Student: The target is a MerR-family DNA-binding transcriptional regulator from Alphaproteobacteria, possibly just one domain of it: MRIGELSKKTGIATSRIRFYERREILPKAVRGENGYREYPDRAVKVLSLIDDAQRLGFSLSEIRASLSEAAPDFPSRAAMIKALRSKLESIDQHMKDVRARRRAIVKLLDELSD

The starting binder is a nanobody, numbered sequentially along its chain: QVQLVETGGGLVQAGGSLRLSCAASGNIDIINTMGWFRQAPGKQRELVAAIIYGLGTTYADSVKGRFTISRDNTKGSVYLQMNSLKPEDTAVYYCAASKSFFPALPWDYWGRGTQVTVSS

Folding the sequences together gives this model.
Amino acid sequence: MRIGELSKKTGIATSRIRFYERREILPKAVRGENGYREYPDRAVKVLSLIDDAQRLGFSLSEIRASLSEAAPDFPSRAAMIKALRSKLESIDQHMKDVRARRRAIVKLLDELSD
Amino acid sequence: QVQLVETGGGLVQAGGSLRLSCAASGNIDIINTMGWFRQAPGKQRELVAAIIYGLGTTYADSVKGRFTISRDNTKGSVYLQMNSLKPEDTAVYYCAASKSFFPALPWDYWGRGTQVTVSS
């Protein structure tokens, strides 16, 4: 399908779809004889997955890496579980770091308030 | 826009069965998750079951083994087979749909609901 139809079906602006393509997050469209972009029907589902991943706090580079492994196909359940488990480990480590940082600031405030 | 219409609710004795149906219409190509929520009087709405297109199903712990969500492979229709019904299953059941693949994220479209009453 062309980018206009893809935008209408997904509710995602054409500029954002092109941005994802330029950043190699969305696989590049195939060019037809007239030079216009043609997107496969699975692009609808891939764009929805990109949106979900961003809402879950995945960076664009993380999304690109995961989608590159699955290309040209939609990611498998196993691949998604692996990505989610890895993200959870990263979040858990970040929580530890933030807690340690909070403790350090509390101690510093106590020292400076004397 | 997506519209959802539930059918199949009613009154049933404990231990009985009901089958709920939900028909989706409109721009259904963007829907990746469909499911059923329920709300009992005085309680918050809770997810009962979801079907994620291409990925599988999930169920609330309280209904596992008794309820089965399924879909019509040609339409945007989704069904909830409810077996071994208990009085605790009494609620308004809502069909819902989402553009997301993750049931924990907010859901976009909701039906009007259908009453299920399980008598002891």

How does it sit?

Tutor: Its CDR3 lies against a largely helical surface, with F101, F102 and L105 covering a patch that includes the target's L49, L56 and F74, and S100 hydrogen-bonding to the target's D52. In CDR1, D29 forms a salt bridge with the target's K9, and N32 hydrogen-bonds to its K45 and S48. All the structures and outcomes here are computed, with no experiment behind them.

Student: In CDR2, the binder's L55 rests on the target's M80. Would L55→A strengthen binding?

Tutor: No, predicted binding weakens sharply, and the variant has no reliable pose. Alanine may be too small to support this edge of the interface.

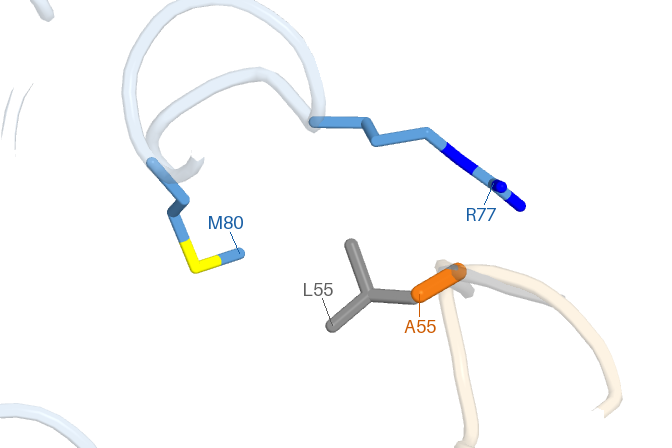
L55→A is overlaid on the earlier pose near the target's R77 and M80, with the old side chain gray, the new one orange and target residues blue. Dashes in these pictures mark polar contacts in a single prediction; some don't hold up in repeat predictions, and the text doesn't count them.

Student: Does L55→Q, a polar replacement at that M80 contact, give better affinity?

Tutor: No, predicted affinity is about equal. Glutamine only grazes the target's R77 and M80, which suggests that leucine's snug hydrophobic contact is dispensable. We keep L55.

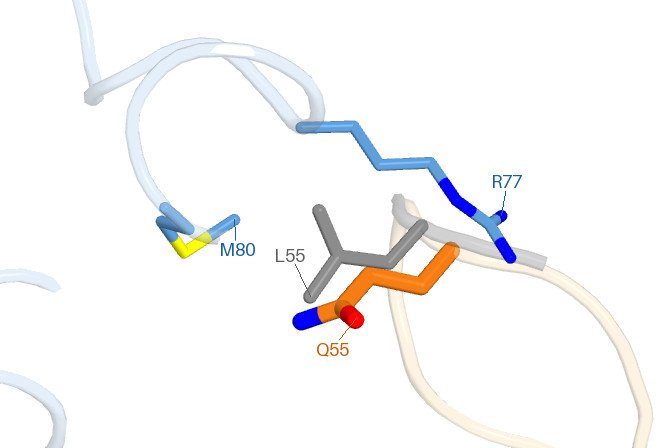
L55→Q is shown with the target's R77 and M80.

Student: P106 in CDR3 just brushes the target's R55. How does P106→Y compare?

Tutor: It probably outperforms the start, and becomes the best design so far. Tyrosine packs against R55, and the likely benefit is that an aromatic ring offers arginine a broad face that proline cannot.

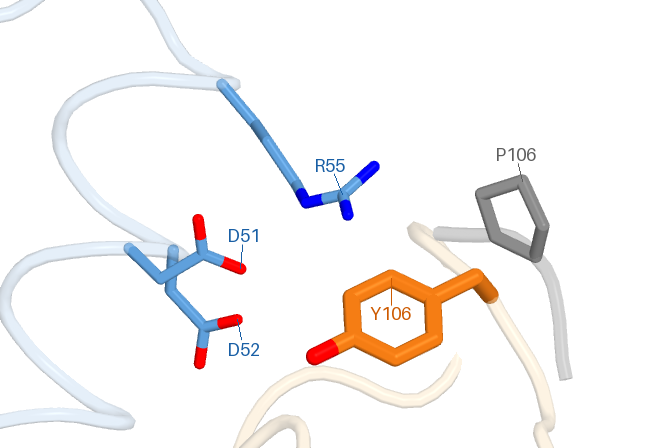
P106→Y is shown with the target's D51, D52 and R55.

Student: The binder's F101 sits against the target's K45, S48, L49 and F74, and its backbone hydrogen-bonds to D52. What happens with F101→M?

Tutor: Predicted binding gets much weaker, and no dependable pose emerges. Methionine is hydrophobic too, but a flexible chain presumably cannot fill this site as a rigid ring does.

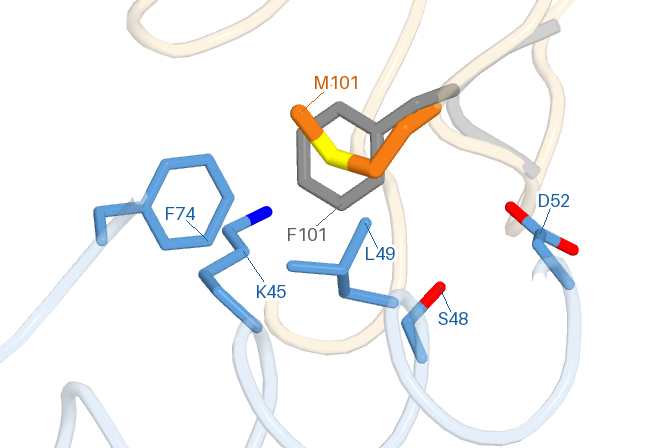
F101→M is shown with the target's K45, S48, L49, D52 and F74.

Student: Next door, S100 hydrogen-bonds to the target's D52. Is S100→H favourable?

Tutor: No, it is predicted to be unfavourable. Histidine hydrogen-bonds to and packs against both D52 and R55 of the target, but the binder's L105 loses contact with D52. The larger side chain may win its contacts by disturbing the rest of the loop.

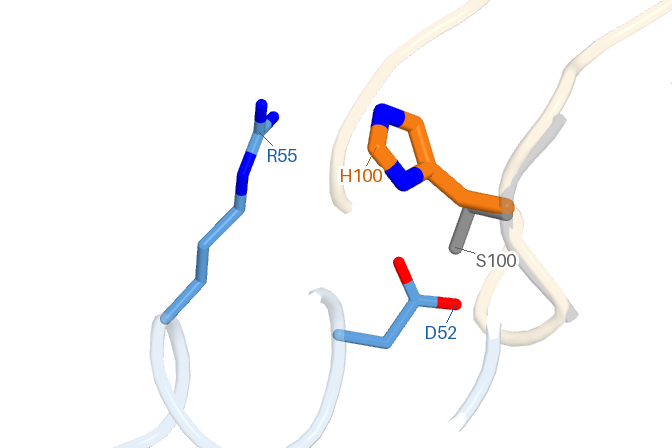
S100→H is shown with the target's D52 and R55.

Student: I30 in CDR1 now leans on the target's K9 and V44. Suppose we introduce I30→L?

Tutor: Binding would probably weaken. Leucine keeps K9 but loses V44. The binder's N27 also loses a hydrogen bond to the K9 backbone, and F101 comes away from S48. Isoleucine's branching close to the backbone may help hold CDR1 in place.

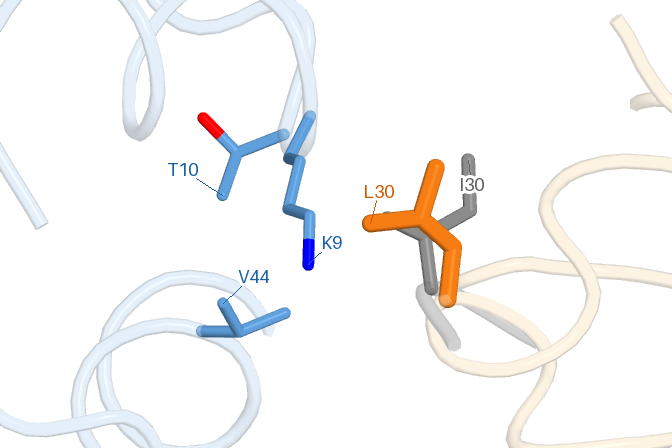
I30→L is shown with the target's K9, T10 and V44.

Student: In the best design so far, L55 packs against the target's R77 and M80, and its backbone hydrogen-bonds to R77. Would L55→F make binding stronger?

Tutor: No, it is expected to stay about the same. The ring adds the target's F74 to those packing partners, but the backbone bond disappears and F101 loses S48. Gains and losses may cancel.

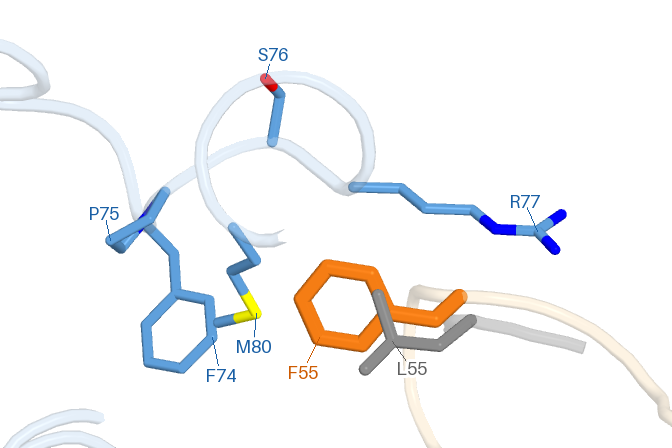
L55→F is shown with the target's F74, P75, S76, R77 and M80.

Student: Does L55→E, putting an acid where leucine meets R77 and M80, give better affinity?

Tutor: No, computed affinity is about equal. Glutamate makes only glancing contact with R77, with no salt bridge, while the binder's Y53 picks up the target's F74. The contacts don't explain why glutamate and glutamine are tolerated when alanine isn't.

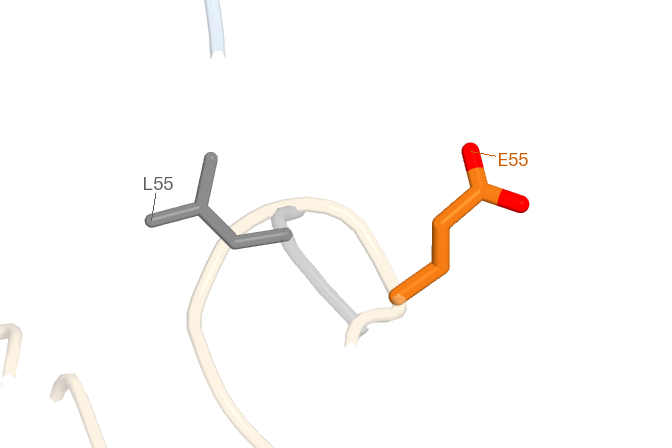
L55→E is shown with the old binder overlaid on the new pose.

Student: I31 in CDR1 only skims the target's K45. How does I31→L compare?

Tutor: It probably matches the best design so far. Leucine makes no lasting target contact, but there was apparently little to lose. I31 stays.

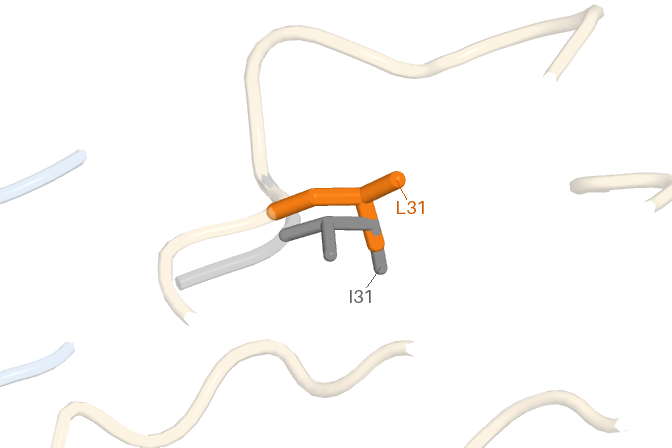
I31→L is shown with no target residue near enough to draw.

Student: Back at I30, against the target's K9 and V44, what happens with I30→W?

Tutor: Modelled binding gets weaker. Tryptophan keeps both contacts, yet the hydrogen bond from the binder's N27 to the K9 backbone goes, as it did with leucine. That shared loss suggests isoleucine matters for how it positions the loop.

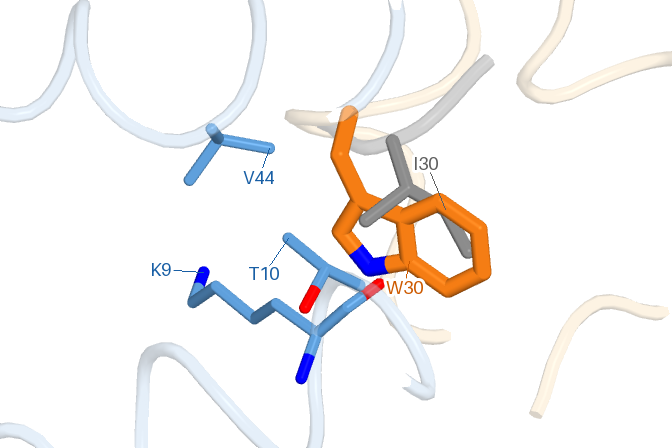
I30→W is shown with the target's K9, T10 and V44.

Student: L105 in CDR3 lies against the target's D52 and L56. Is L105→G favourable?

Tutor: No, the prediction is strongly unfavourable. Glycine holds no steady contact, and the neighbouring Y106 comes off the target's R55. Removing the side chain probably both uncovers L56 and loosens the loop that presents the tyrosine.

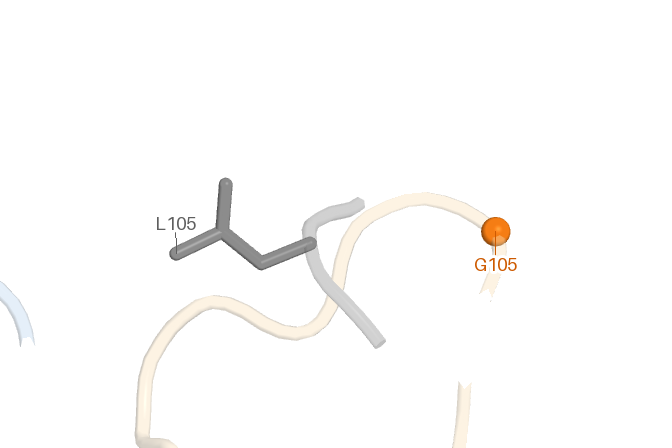
L105→G is shown with the old binder overlaid on the new pose.

Student: L55 still has its contacts with the target's R77 and M80. Suppose we introduce L55→W?

Tutor: Binding would likely improve, so this is now the best design so far, with Y106 retained. Tryptophan spreads across the target's F74, S76, R77 and M80, keeps the backbone bond to R77, and adds a hydrogen bond to the backbone of P75. Its broad ring and NH donor plausibly suit this stretch, where the target's loop leaves backbone exposed. Phenylalanine has no such donor.

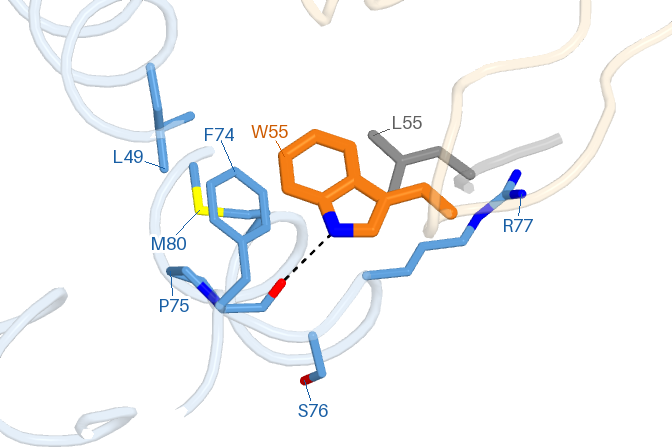
L55→W is shown with the target's L49, F74, P75, S76, R77 and M80.

Student: Would F101→L, where the ring meets the target's K45, S48, L49 and F74, strengthen binding?

Tutor: No, it is predicted to weaken instead. Leucine keeps the backbone bond to D52 and most of the packing, losing S48. Like methionine, it probably fills the space less fully than the flat ring.

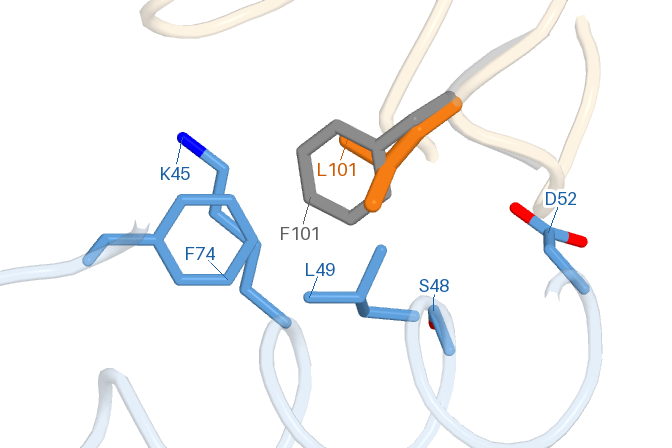
F101→L is shown with the target's K45, S48, L49, D52 and F74.

Student: K99 in CDR3 lightly touches the target's T10 and S48. Does K99→R give better affinity?

Tutor: No, predicted affinity is about equal, so K99 stays. Arginine gains a hydrogen bond to the T10 backbone, but at the rim, competition from water may leave such a bond worth little.

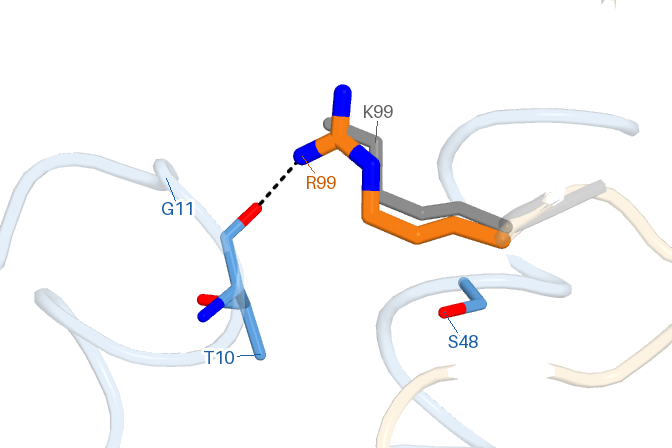
K99→R is shown with the target's T10, G11 and S48.

Student: G54 in CDR2 has no steady contact with the target. How does G54→L compare?

Tutor: It probably outperforms the best design so far, and we carry it forward. Leucine itself only brushes the target's F74. Over in CDR1, though, the D29 backbone gains a hydrogen bond to the target's K45, and N32 packs against that lysine. The benefit may be indirect, with a less flexible CDR2 settling the neighbouring loop.

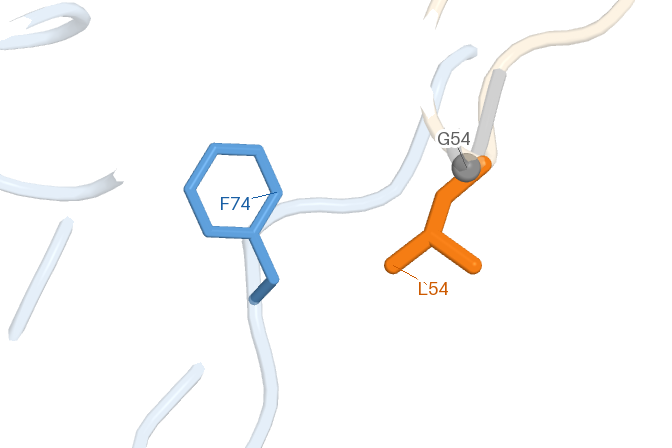
G54→L is shown with the target's F74.

Student: The binder's G56 grazes the target's R77. What happens with G56→M?

Tutor: Predicted binding gets weaker. Methionine still only grazes R77, while the binder's Y53 and F102 gain contacts with the target's F74 and M80 respectively. Those contacts don't explain the decline; perhaps the loop needs glycine's backbone freedom here.

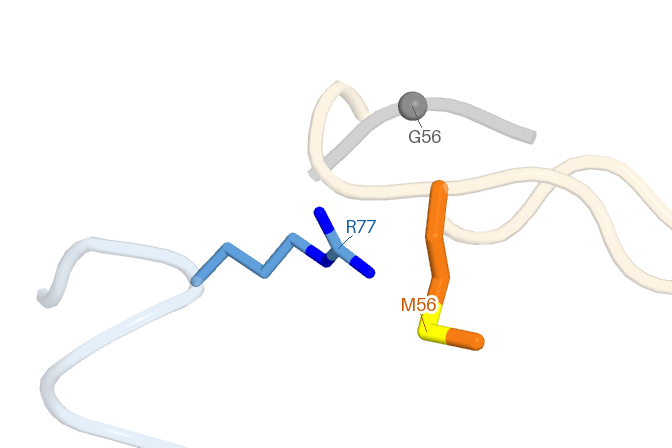
G56→M is shown with the target's R77.

Student: F101 remains among the target's K45, S48, L49 and F74. Is F101→D favourable?

Tutor: No, it is computed to be highly unfavourable, with no trustworthy pose. Aspartate removes the ring and would put a negative charge beside hydrophobic residues and the target's acidic D52, a cost that nearby K45 seemingly cannot offset.

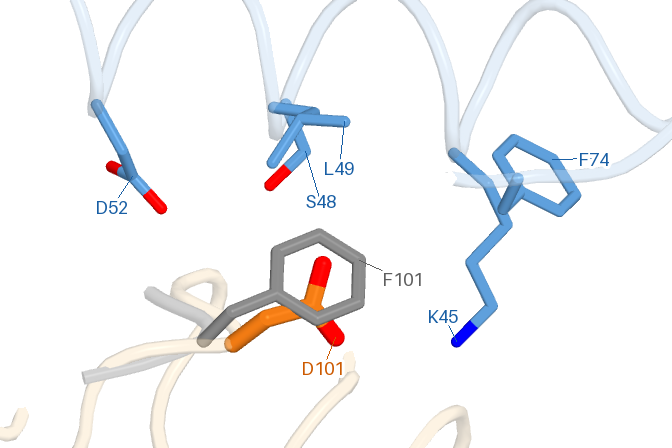
F101→D is shown with the target's K45, S48, L49, D52 and F74.

Student: Suppose we introduce S100→N, at the hydrogen bond to the target's D52?

Tutor: Binding would probably weaken a great deal. Asparagine touches D52 without that bond. The binder's F102 gains a backbone bond to D52 and contact with M80, but W55 and F101 both lose the target's F74, and L105 loses D52, as it did with histidine. Serine's small size seems to let it bond while leaving the surrounding packing intact.

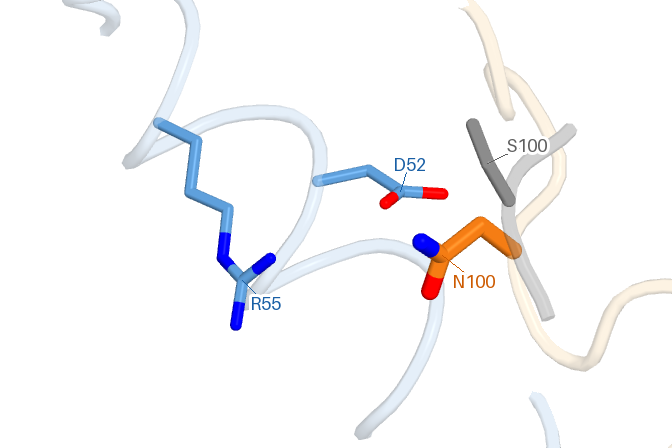
S100→N is shown with the target's D52 and R55.

Student: K99 now just skims the target's S48. Would K99→N strengthen binding?

Tutor: No, it is expected to weaken instead. Asparagine skims S48 too, so the contacts offer no explanation. Since arginine was tolerated, length or positive charge may matter here.

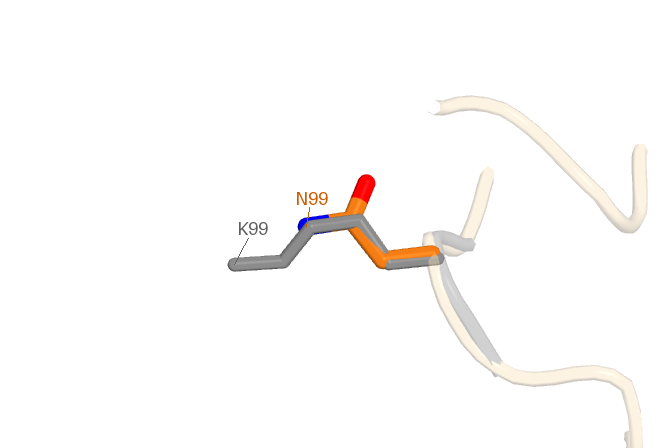
K99→N is shown with no target residue near enough to draw.

Student: Which design comes out best overall?

Tutor: The one carrying G54→L/L55→W/P106→Y. It is predicted to bind far better than the start, although the modelled interface is only moderately certain. Its sequence is: QVQLVETGGGLVQAGGSLRLSCAASGNIDIINTMGWFRQAPGKQRELVAAIIYLWGTTYADSVKGRFTISRDNTKGSVYLQMNSLKPEDTAVYYCAASKSFFPALYWDYWGRGTQVTVSS

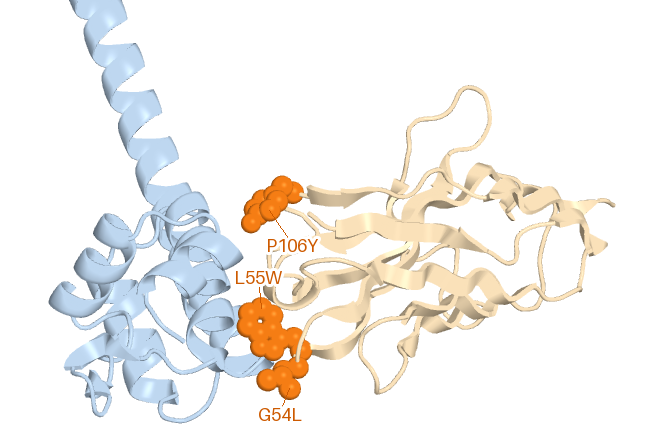
The final complex has the target in pale blue, the binder in pale orange and the changed side chains as orange spheres.

Student: So what does this target want from a binder?

Tutor: The predictions favour a hydrophobic CDR3 core, with phenylalanine at 101 against the target's L49 and F74 and leucine at 105 against its L56. Beside them, a small serine at 100 bonds to the target's D52. On the flanks, they favour tyrosine at 106 against R55, and tryptophan at 55 for both packing and backbone hydrogen bonding from F74 to M80. Leucine at 54 and isoleucine at 30 seem to support CDR1's hold on the target's K9 and K45, while 99 does best with a long, basic side chain.

They argue against replacing the ring at 101, enlarging 100 or 56, or trimming 55 to alanine or 105 to glycine. Extra contacts alone are a poor guide, since several swaps gain some without any predicted benefit.